Engineer: This site on a thioredoxin domain-containing protein from Cystobacterineae mixes greasy side chains, charged helices and strand backbone. How does a nanobody cover the nonpolar parts while satisfying the polar groups beside them?

The target is: MAVVSLDSRSFGPTLGRPGTLLIDWWARWCSPCRIFGPVFEGMAERYPDITFARVEVNGQPELVEVMGVQVLPTLMVFRDGFLLLHHVGVLLEPMLEDVIRQALALDMDEVRRKLAEYRASQARVRVGLHGV

The starting nanobody is: QVQLVESGGGLVQAGGSLKVSCAASGRSISFTPMAWFRQAPGKEREFVSGIDSNGNTKYADSVKGRFTISRDNTKNTVSLQMDSLKPEDTAVYYCAASLLLSGYYTRVSDLDYWGQGTQVTVSS

Backbone model:
């Protein structure tokens, strides 16, 4: 649907919602952002179940610092609050749709299970280093 | 979900060059963190090179300046160009991929999908 503009008050609540969230970090002085913006907006109309949001960086210096945004445009992709992608630079429509399809194709139960296995493996490694 | 197949290994004389490739199937690797690891006989698998979702690259100190990782999105492959090869580069080279689109890729535990490996032998 429409791309939502985020600020410091709406950022956290938006990130905390379940589902898929794409964030376009941009500025008016950023010439490549003028190419990416229309692509991002067009994609939002095609994927109404995805939240498409943008942050104008000059108005949000704290968010920019906390989230580690250094180069524009930056695309961030979240699912259920997990950062899946931090991409720098313009993506044209085929590549942005490829990103979306890959993000939607992830099995979040598998992601959560793999993270749990990773944590268990790290715990066994730490026990092995102590006890072995 | 992702199958990785390495190719291009072989025997090469010291000082020579070789390119190994990793073909991915089952999903696009355009934004997938990918890495090459290697394992010499009697040693543990060690990081060689990686490429993140943005195309930024990392290299182990032992290969910096000699090896170049690249990704070809049209062929869904990642490749490692190995120049100025030394006998100590002799190993089975493994291609690996992360489950996550953004993530670390320099440790064995960071990677979720592995190829079968391709042998690279560098003769004196």
């Amino acid at each position: 649907m429409a791309v939502v503009s985020l600020d410091s008050r709406s950022f956290g609540p938006t990130l905390g919602r379940p589902g898929t969230l794409l964030i376009d970090w941009w500025a008016r002085w950023c010439s490549p952002c003028r190419i990416f913006g229309p692509v991002f907006e067009g994609m939002a109309e095609r994927y109404p179940d995805i939240t498409f949001a943008r942050v104008e960086v000059n108005g949000q210096p704290e968010l920019v610092e906390v989230m580690g945004v250094q180069v524009l445009p930056t695309l961030m992709v979240f699912r259920d609050g997990f950062l899946l992608l931090h991409h720098v630079g313009v993506l044209l429509e085929p590549m942005l749709e490829d990103v979306i399809r890959q993000a939607l194709a992830l099995d979040m139960d598998e992601v959560r299970r793999k993270l749990a296995e990773y944590r268990a493996s790290q715990a066994r490694v730490r026990v092995g280093l102590h006890g072995v | 979900q992702v199958q990785l197949v390495e190719s291009g290994g072989g025997l090469v004389q010291a000082g020579g060059s070789l390119k190994v490739s990793c073909a991915a199937s089952g999903r696009s690797i355009s934004f997938t963190p990918m890495a090459w690891f290697r394992q010499a006989p009697g040693k543990e698998r060690e990081f060689v090179s990686g490429i993140d979702s943005n195309g930024n690259t990392k290299y182990a100190d032992s290969v910096k300046g000699r090896f170049t990782i690249s990704r070809d999105n049209t062929k869904n492959t990642v490749s490692l160009q190995m120049d100025s090869l030394k006998p100590e580069d002799t190993a089975v080279y493994y291609c690996a991929a992360s489950l996550l689109l953004s993530g670390y890729y320099t440790r064995v535990s960071d990677l979720d999908y592995w190829g079968q490996g391709t042998q690279v032998t560098v003769s004196s």

Analyst: We can compare each mutant with the baseline, the best design so far, numbering each chain sequentially. The structures and the effects on binding are all computed, and none has been checked by experiment.

Engineer: What about arginine in place of Ser30, which in the binder's CDR1 only grazes target Met95, Asp98 and Gln102?

Analyst: Predicted binding is about the same, so serine stays. Arginine rests against target Met95, which apparently adds little.

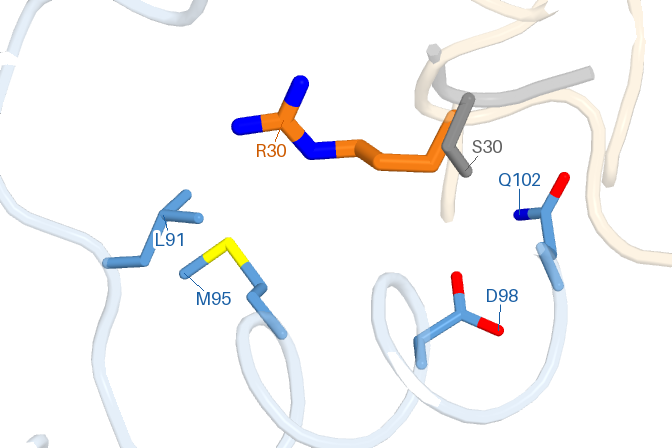
Arginine (orange) in place of Ser30 (gray), with target Met95, Asp98 and Gln102 in blue. These views use one predicted model apiece and draw its polar contacts as dashes; the text follows the consensus of the predictions, so the two can differ.

Engineer: And isoleucine in place of Thr32, proline in place of Leu99 and glycine in place of Leu101? Thr32 in CDR1 brushes target Gln102. In CDR3, Leu99 meets target Glu110, and Leu101 meets target Leu85 and Gln102.

Analyst: This mutant is predicted to bind worse. Its pose is too uncertain to read contacts from. Losing the leucines may cost packing, but no single replacement can be blamed.

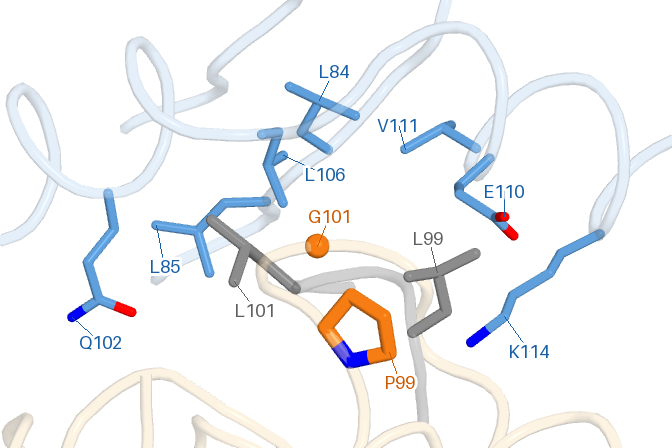
Glycine in place of Leu101 and proline in place of Leu99, with target Leu85, Gln102 and Glu110.

Engineer: What about methionine in place of Leu101, against that same target Leu85 and Gln102?

Analyst: Predicted binding is far stronger, and this becomes the baseline. Methionine keeps those neighbors and also reaches target Leu84, Val99, Ala103 and Leu106. Its longer, unbranched chain probably fits the largely nonpolar patch between strand and helix better than leucine does.

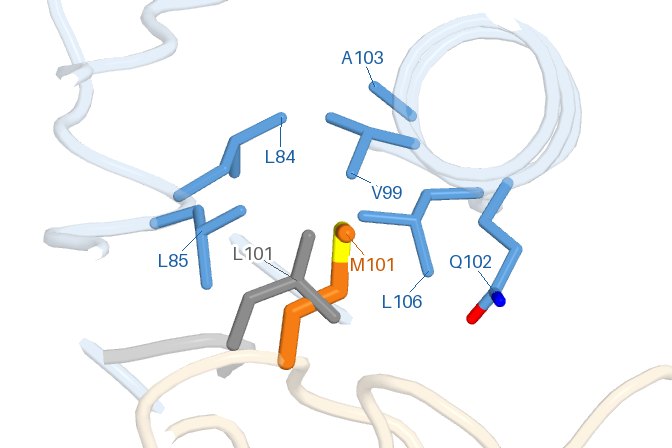
Methionine in place of Leu101, with target Leu84, Leu85, Val99, Gln102, Ala103 and Leu106.

Engineer: In CDR2, Ser53 hardly reaches target Leu85 and His87. What does asparagine in its place do?

Analyst: It is predicted to stabilize the complex and is kept. Asparagine lies against target Leu85 and hydrogen-bonds to the backbone of target His86. That extra reach seems to outweigh the hydrogen bonds that binder Asn54 and Ser102 lose to the target backbone.

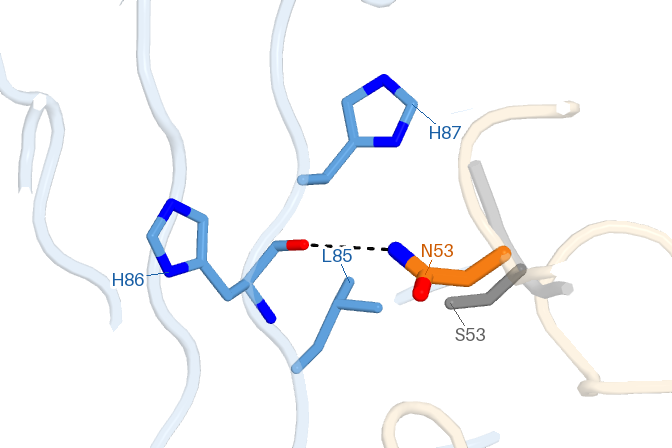
Asparagine in place of Ser53, with target Leu85, His86 and His87.

Engineer: Ser28 in CDR1 hydrogen-bonds to target Asp98 and touches target Gln102. What about aspartate in its place?

Analyst: That is expected to be a weaker binder. The hydrogen bond goes, and a negative charge now sits close to target Asp98, where repulsion is likely.

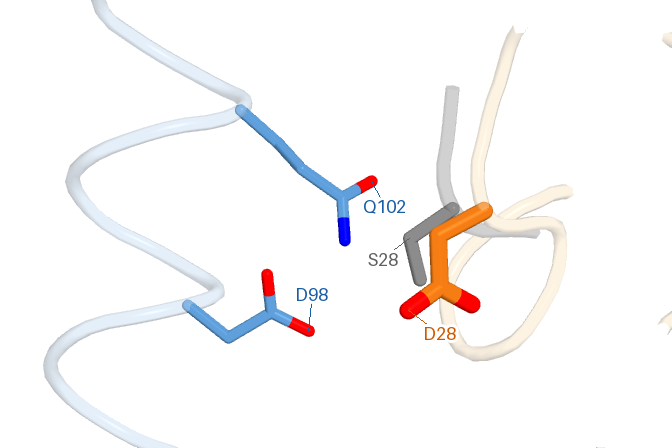
Aspartate in place of Ser28, with target Asp98 and Gln102.

Engineer: Consider alanine in place of that Ser28, with asparagine in place of Tyr104 and phenylalanine in place of Tyr113 in CDR3. Tyr104 leans on target Tyr118, while Tyr113 has no lasting contact.

Analyst: Predicted binding is weaker. Alanine loses the hydrogen bond to target Asp98, and neither new CDR3 residue holds a contact. Either the lost bond or the lost aromatic packing could matter; their effects cannot be separated here.

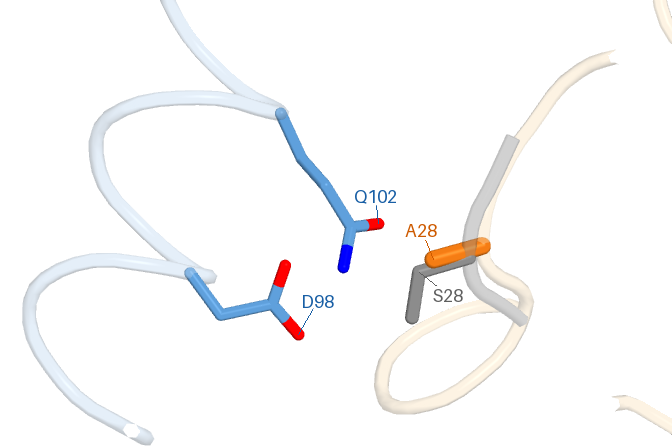
Alanine in place of Ser28, with target Asp98 and Gln102.

Engineer: How about glutamine in place of Asp112, the CDR3 residue that forms a salt bridge with target Lys114?

Analyst: It is predicted to destabilize the complex. Glutamine still touches the lysine but cannot pair with its charge. That probably contributes, as may the packing lost by binder Leu100, Met101 and Tyr104.

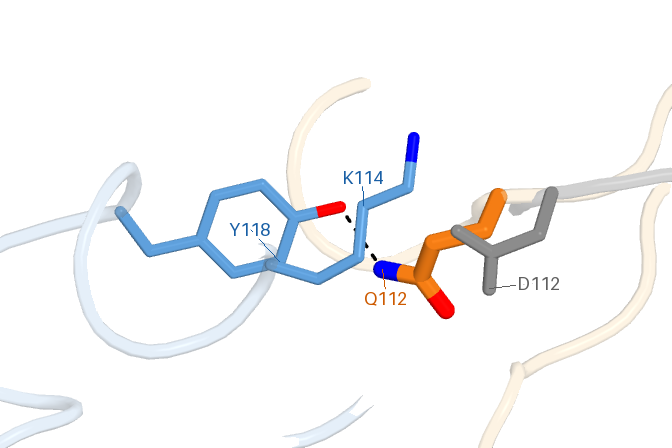
Glutamine in place of Asp112, with target Lys114 and Tyr118.

Engineer: And threonine in place of Ser28, the partner of target Asp98 and Gln102?

Analyst: It is predicted to bind worse. Threonine keeps a hydroxyl, yet loses the hydrogen bond and only skims both residues. Its added methyl may keep the hydroxyl from lining up.

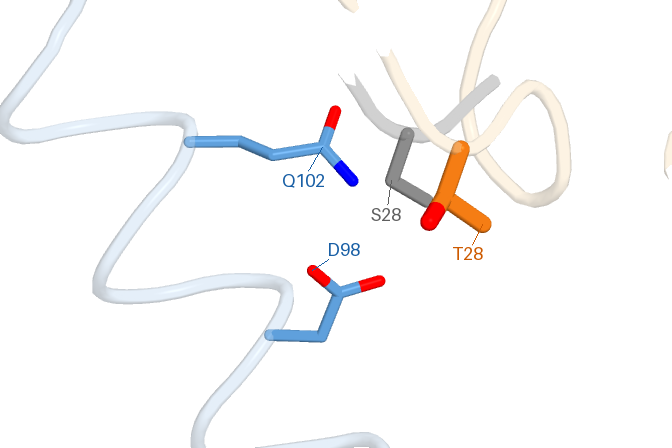
Threonine in place of Ser28, with target Asp98 and Gln102.

Engineer: Binder Leu99 now lies against target Glu110, Val111 and Lys114. What happens with glutamate in its place?

Analyst: Predicted binding is essentially unchanged, and leucine stays. Glutamate shifts to target Leu106, while binder Ser28, Asn53 and Asn54 lose contacts and Asn54 regains a hydrogen bond. The contacts do not clearly explain the even balance.

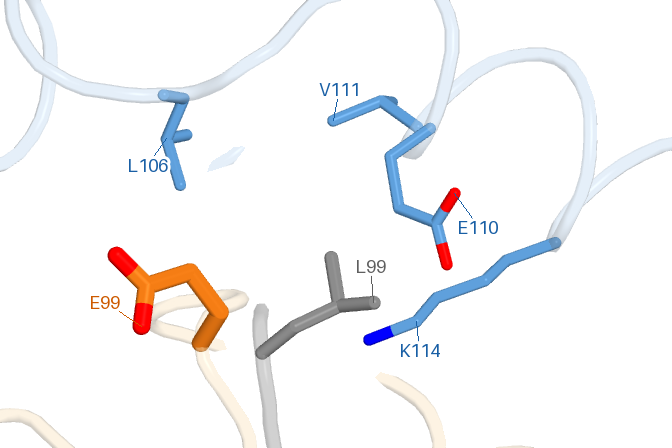
Glutamate in place of Leu99, with target Leu106, Glu110, Val111 and Lys114.

Engineer: Phe31 in CDR1 covers target His87, Leu91, Met95, Asp98 and Val99. What about isoleucine in its place?

Analyst: That is expected to be a far weaker binder. Isoleucine reaches only target Val99, and some CDR3 packing goes too. Being hydrophobic seems insufficient here without the ring's breadth.

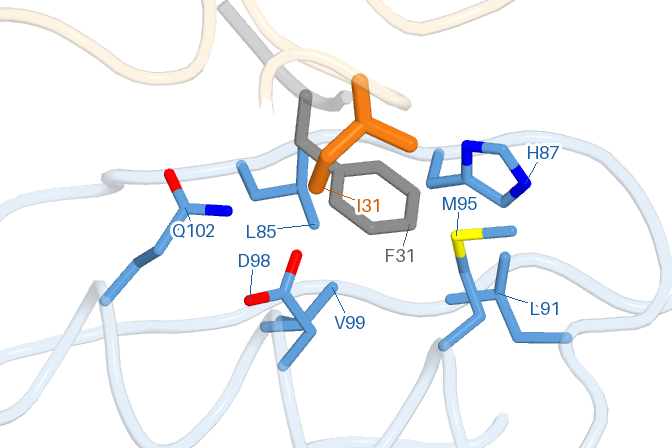
Isoleucine in place of Phe31, with target His87, Leu91, Met95, Asp98 and Val99.

Engineer: Suppose aspartate in place of Ser28, arginine in place of Ser30 and glutamine in place of Asp112 come together. In the baseline, Ser28 bonds to target Asp98, Ser30 grazes it, and Asp112 pairs with target Lys114.

Analyst: The combination is predicted to bind better and becomes the baseline, although separately the aspartate and glutamine each weaken predicted binding, and the arginine is neutral in the starting design. Arg30 now forms a salt bridge with target Asp98, possibly offsetting the like charge of Asp28. The backbones of binder Asp28 and Phe31 hydrogen-bond to target Gln102, and that of Met101 to the backbone of target Leu84. Gln112 still lacks a salt bridge. The replacements appear to depend on their context, so none gets sole credit.

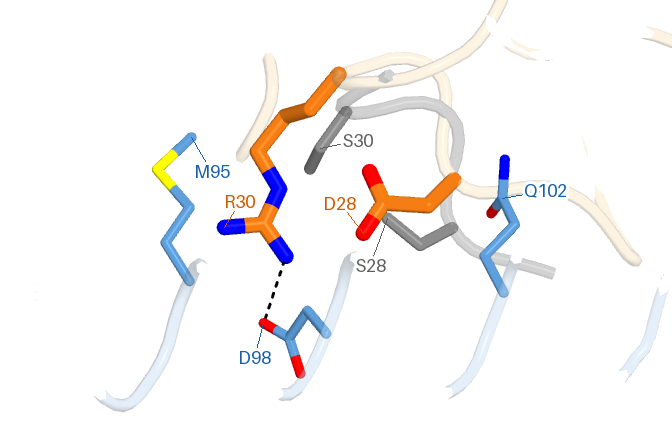
Aspartate in place of Ser28 and arginine in place of Ser30, with target Met95, Asp98 and Gln102.

Engineer: What about aspartate in place of the binder's Ser98, which sits in CDR3 just within reach of target Lys114?

Analyst: Predicted binding is far weaker. The aspartate finds no lasting partner, and binder Phe31 and Thr32 lose hydrogen bonds to target Gln102. The added charge may disturb how the loops sit.

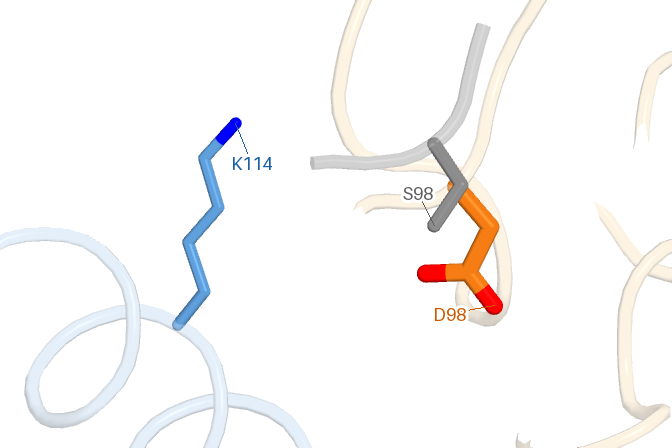
Aspartate in place of binder Ser98, with target Lys114.

Engineer: And lysine in place of Arg30, which touches target Met95 and pairs with target Asp98?

Analyst: It is predicted to bind worse. Lysine keeps both interactions, so the local contacts do not explain this, though binder Asn54 loses its bond to the backbone of target His86.

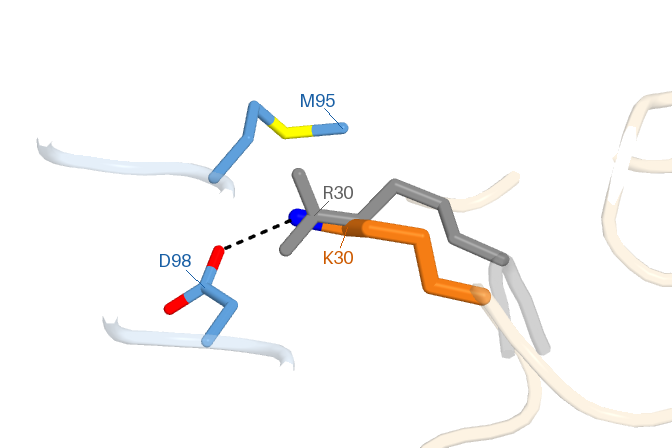
Lysine in place of Arg30, with target Met95 and Asp98.

Engineer: Asp110 in CDR3 only brushes target Lys114 and Tyr118. What does tyrosine in its place do?

Analyst: It is predicted to destabilize the complex greatly. Tyrosine merely grazes target Tyr118, and the contacts do not account for so large a change. The aspartate might support the loop's shape.

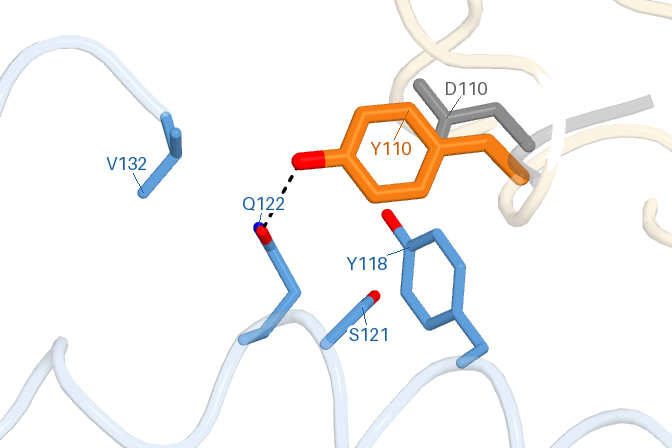
Tyrosine in place of binder Asp110, with target Tyr118, Ser121, Gln122 and Val132.

Engineer: What about serine back in place of Asn53, which touches target Leu85 and bonds to the backbone of target His86?

Analyst: Predicted binding is weaker, so asparagine stays. Serine scarcely reaches target Leu85, and binder Asn54 loses its bonds to the backbone of target His86 and Val88. This again suggests that asparagine's reach helps seat CDR2 on the strand.

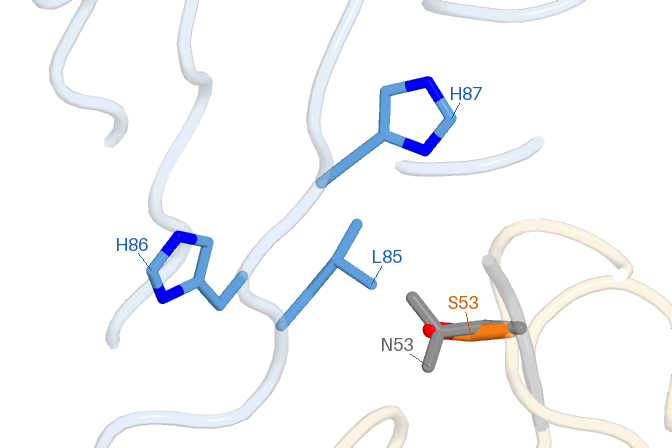
Serine in place of Asn53, with target Leu85, His86 and His87.

Engineer: Which design comes out best overall?

Analyst: The one carrying Asp28, Arg30, Asn53, Met101 and Gln112. It is predicted to bind far better than the start, with a confidently modeled interface.

Its sequence is: QVQLVESGGGLVQAGGSLKVSCAASGRDIRFTPMAWFRQAPGKEREFVSGIDNNGNTKYADSVKGRFTISRDNTKNTVSLQMDSLKPEDTAVYYCAASLLMSGYYTRVSDLQYWGQGTQVTVSS

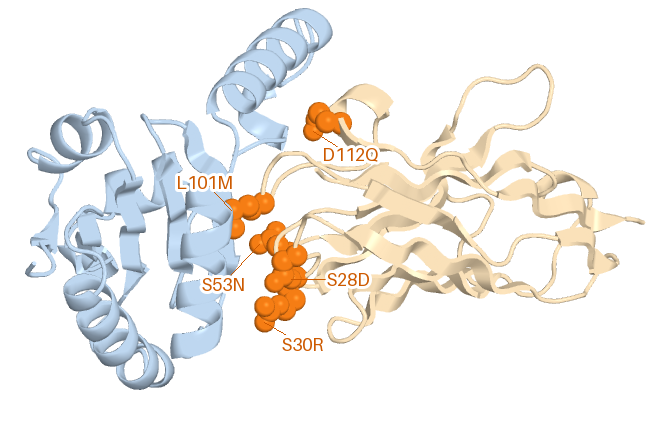
The whole final complex, with the target pale blue, the binder pale orange and the side chains that differ from the start as orange spheres.

Engineer: So what does this target want from a binder?

Analyst: The predictions favor a long, flexible, nonpolar side chain at binder position 101, between target Leu85 and the helix bearing Val99, and a broad aromatic ring at 31. They favor asparagines at 53 and 54 for bonding to the target's strand backbone, which binder Met101 and Ser102 also engage. Near target Asp98, they prefer arginine to lysine at 30. Asp28 and Gln112 are favored only in the combination with Arg30; otherwise serine and aspartate, respectively, do better. Position 99 tolerates glutamate. The predictions argue against isoleucine at 31, threonine at 28, aspartate at 98 and tyrosine at 110, the last two even though the original residues hardly contact the target.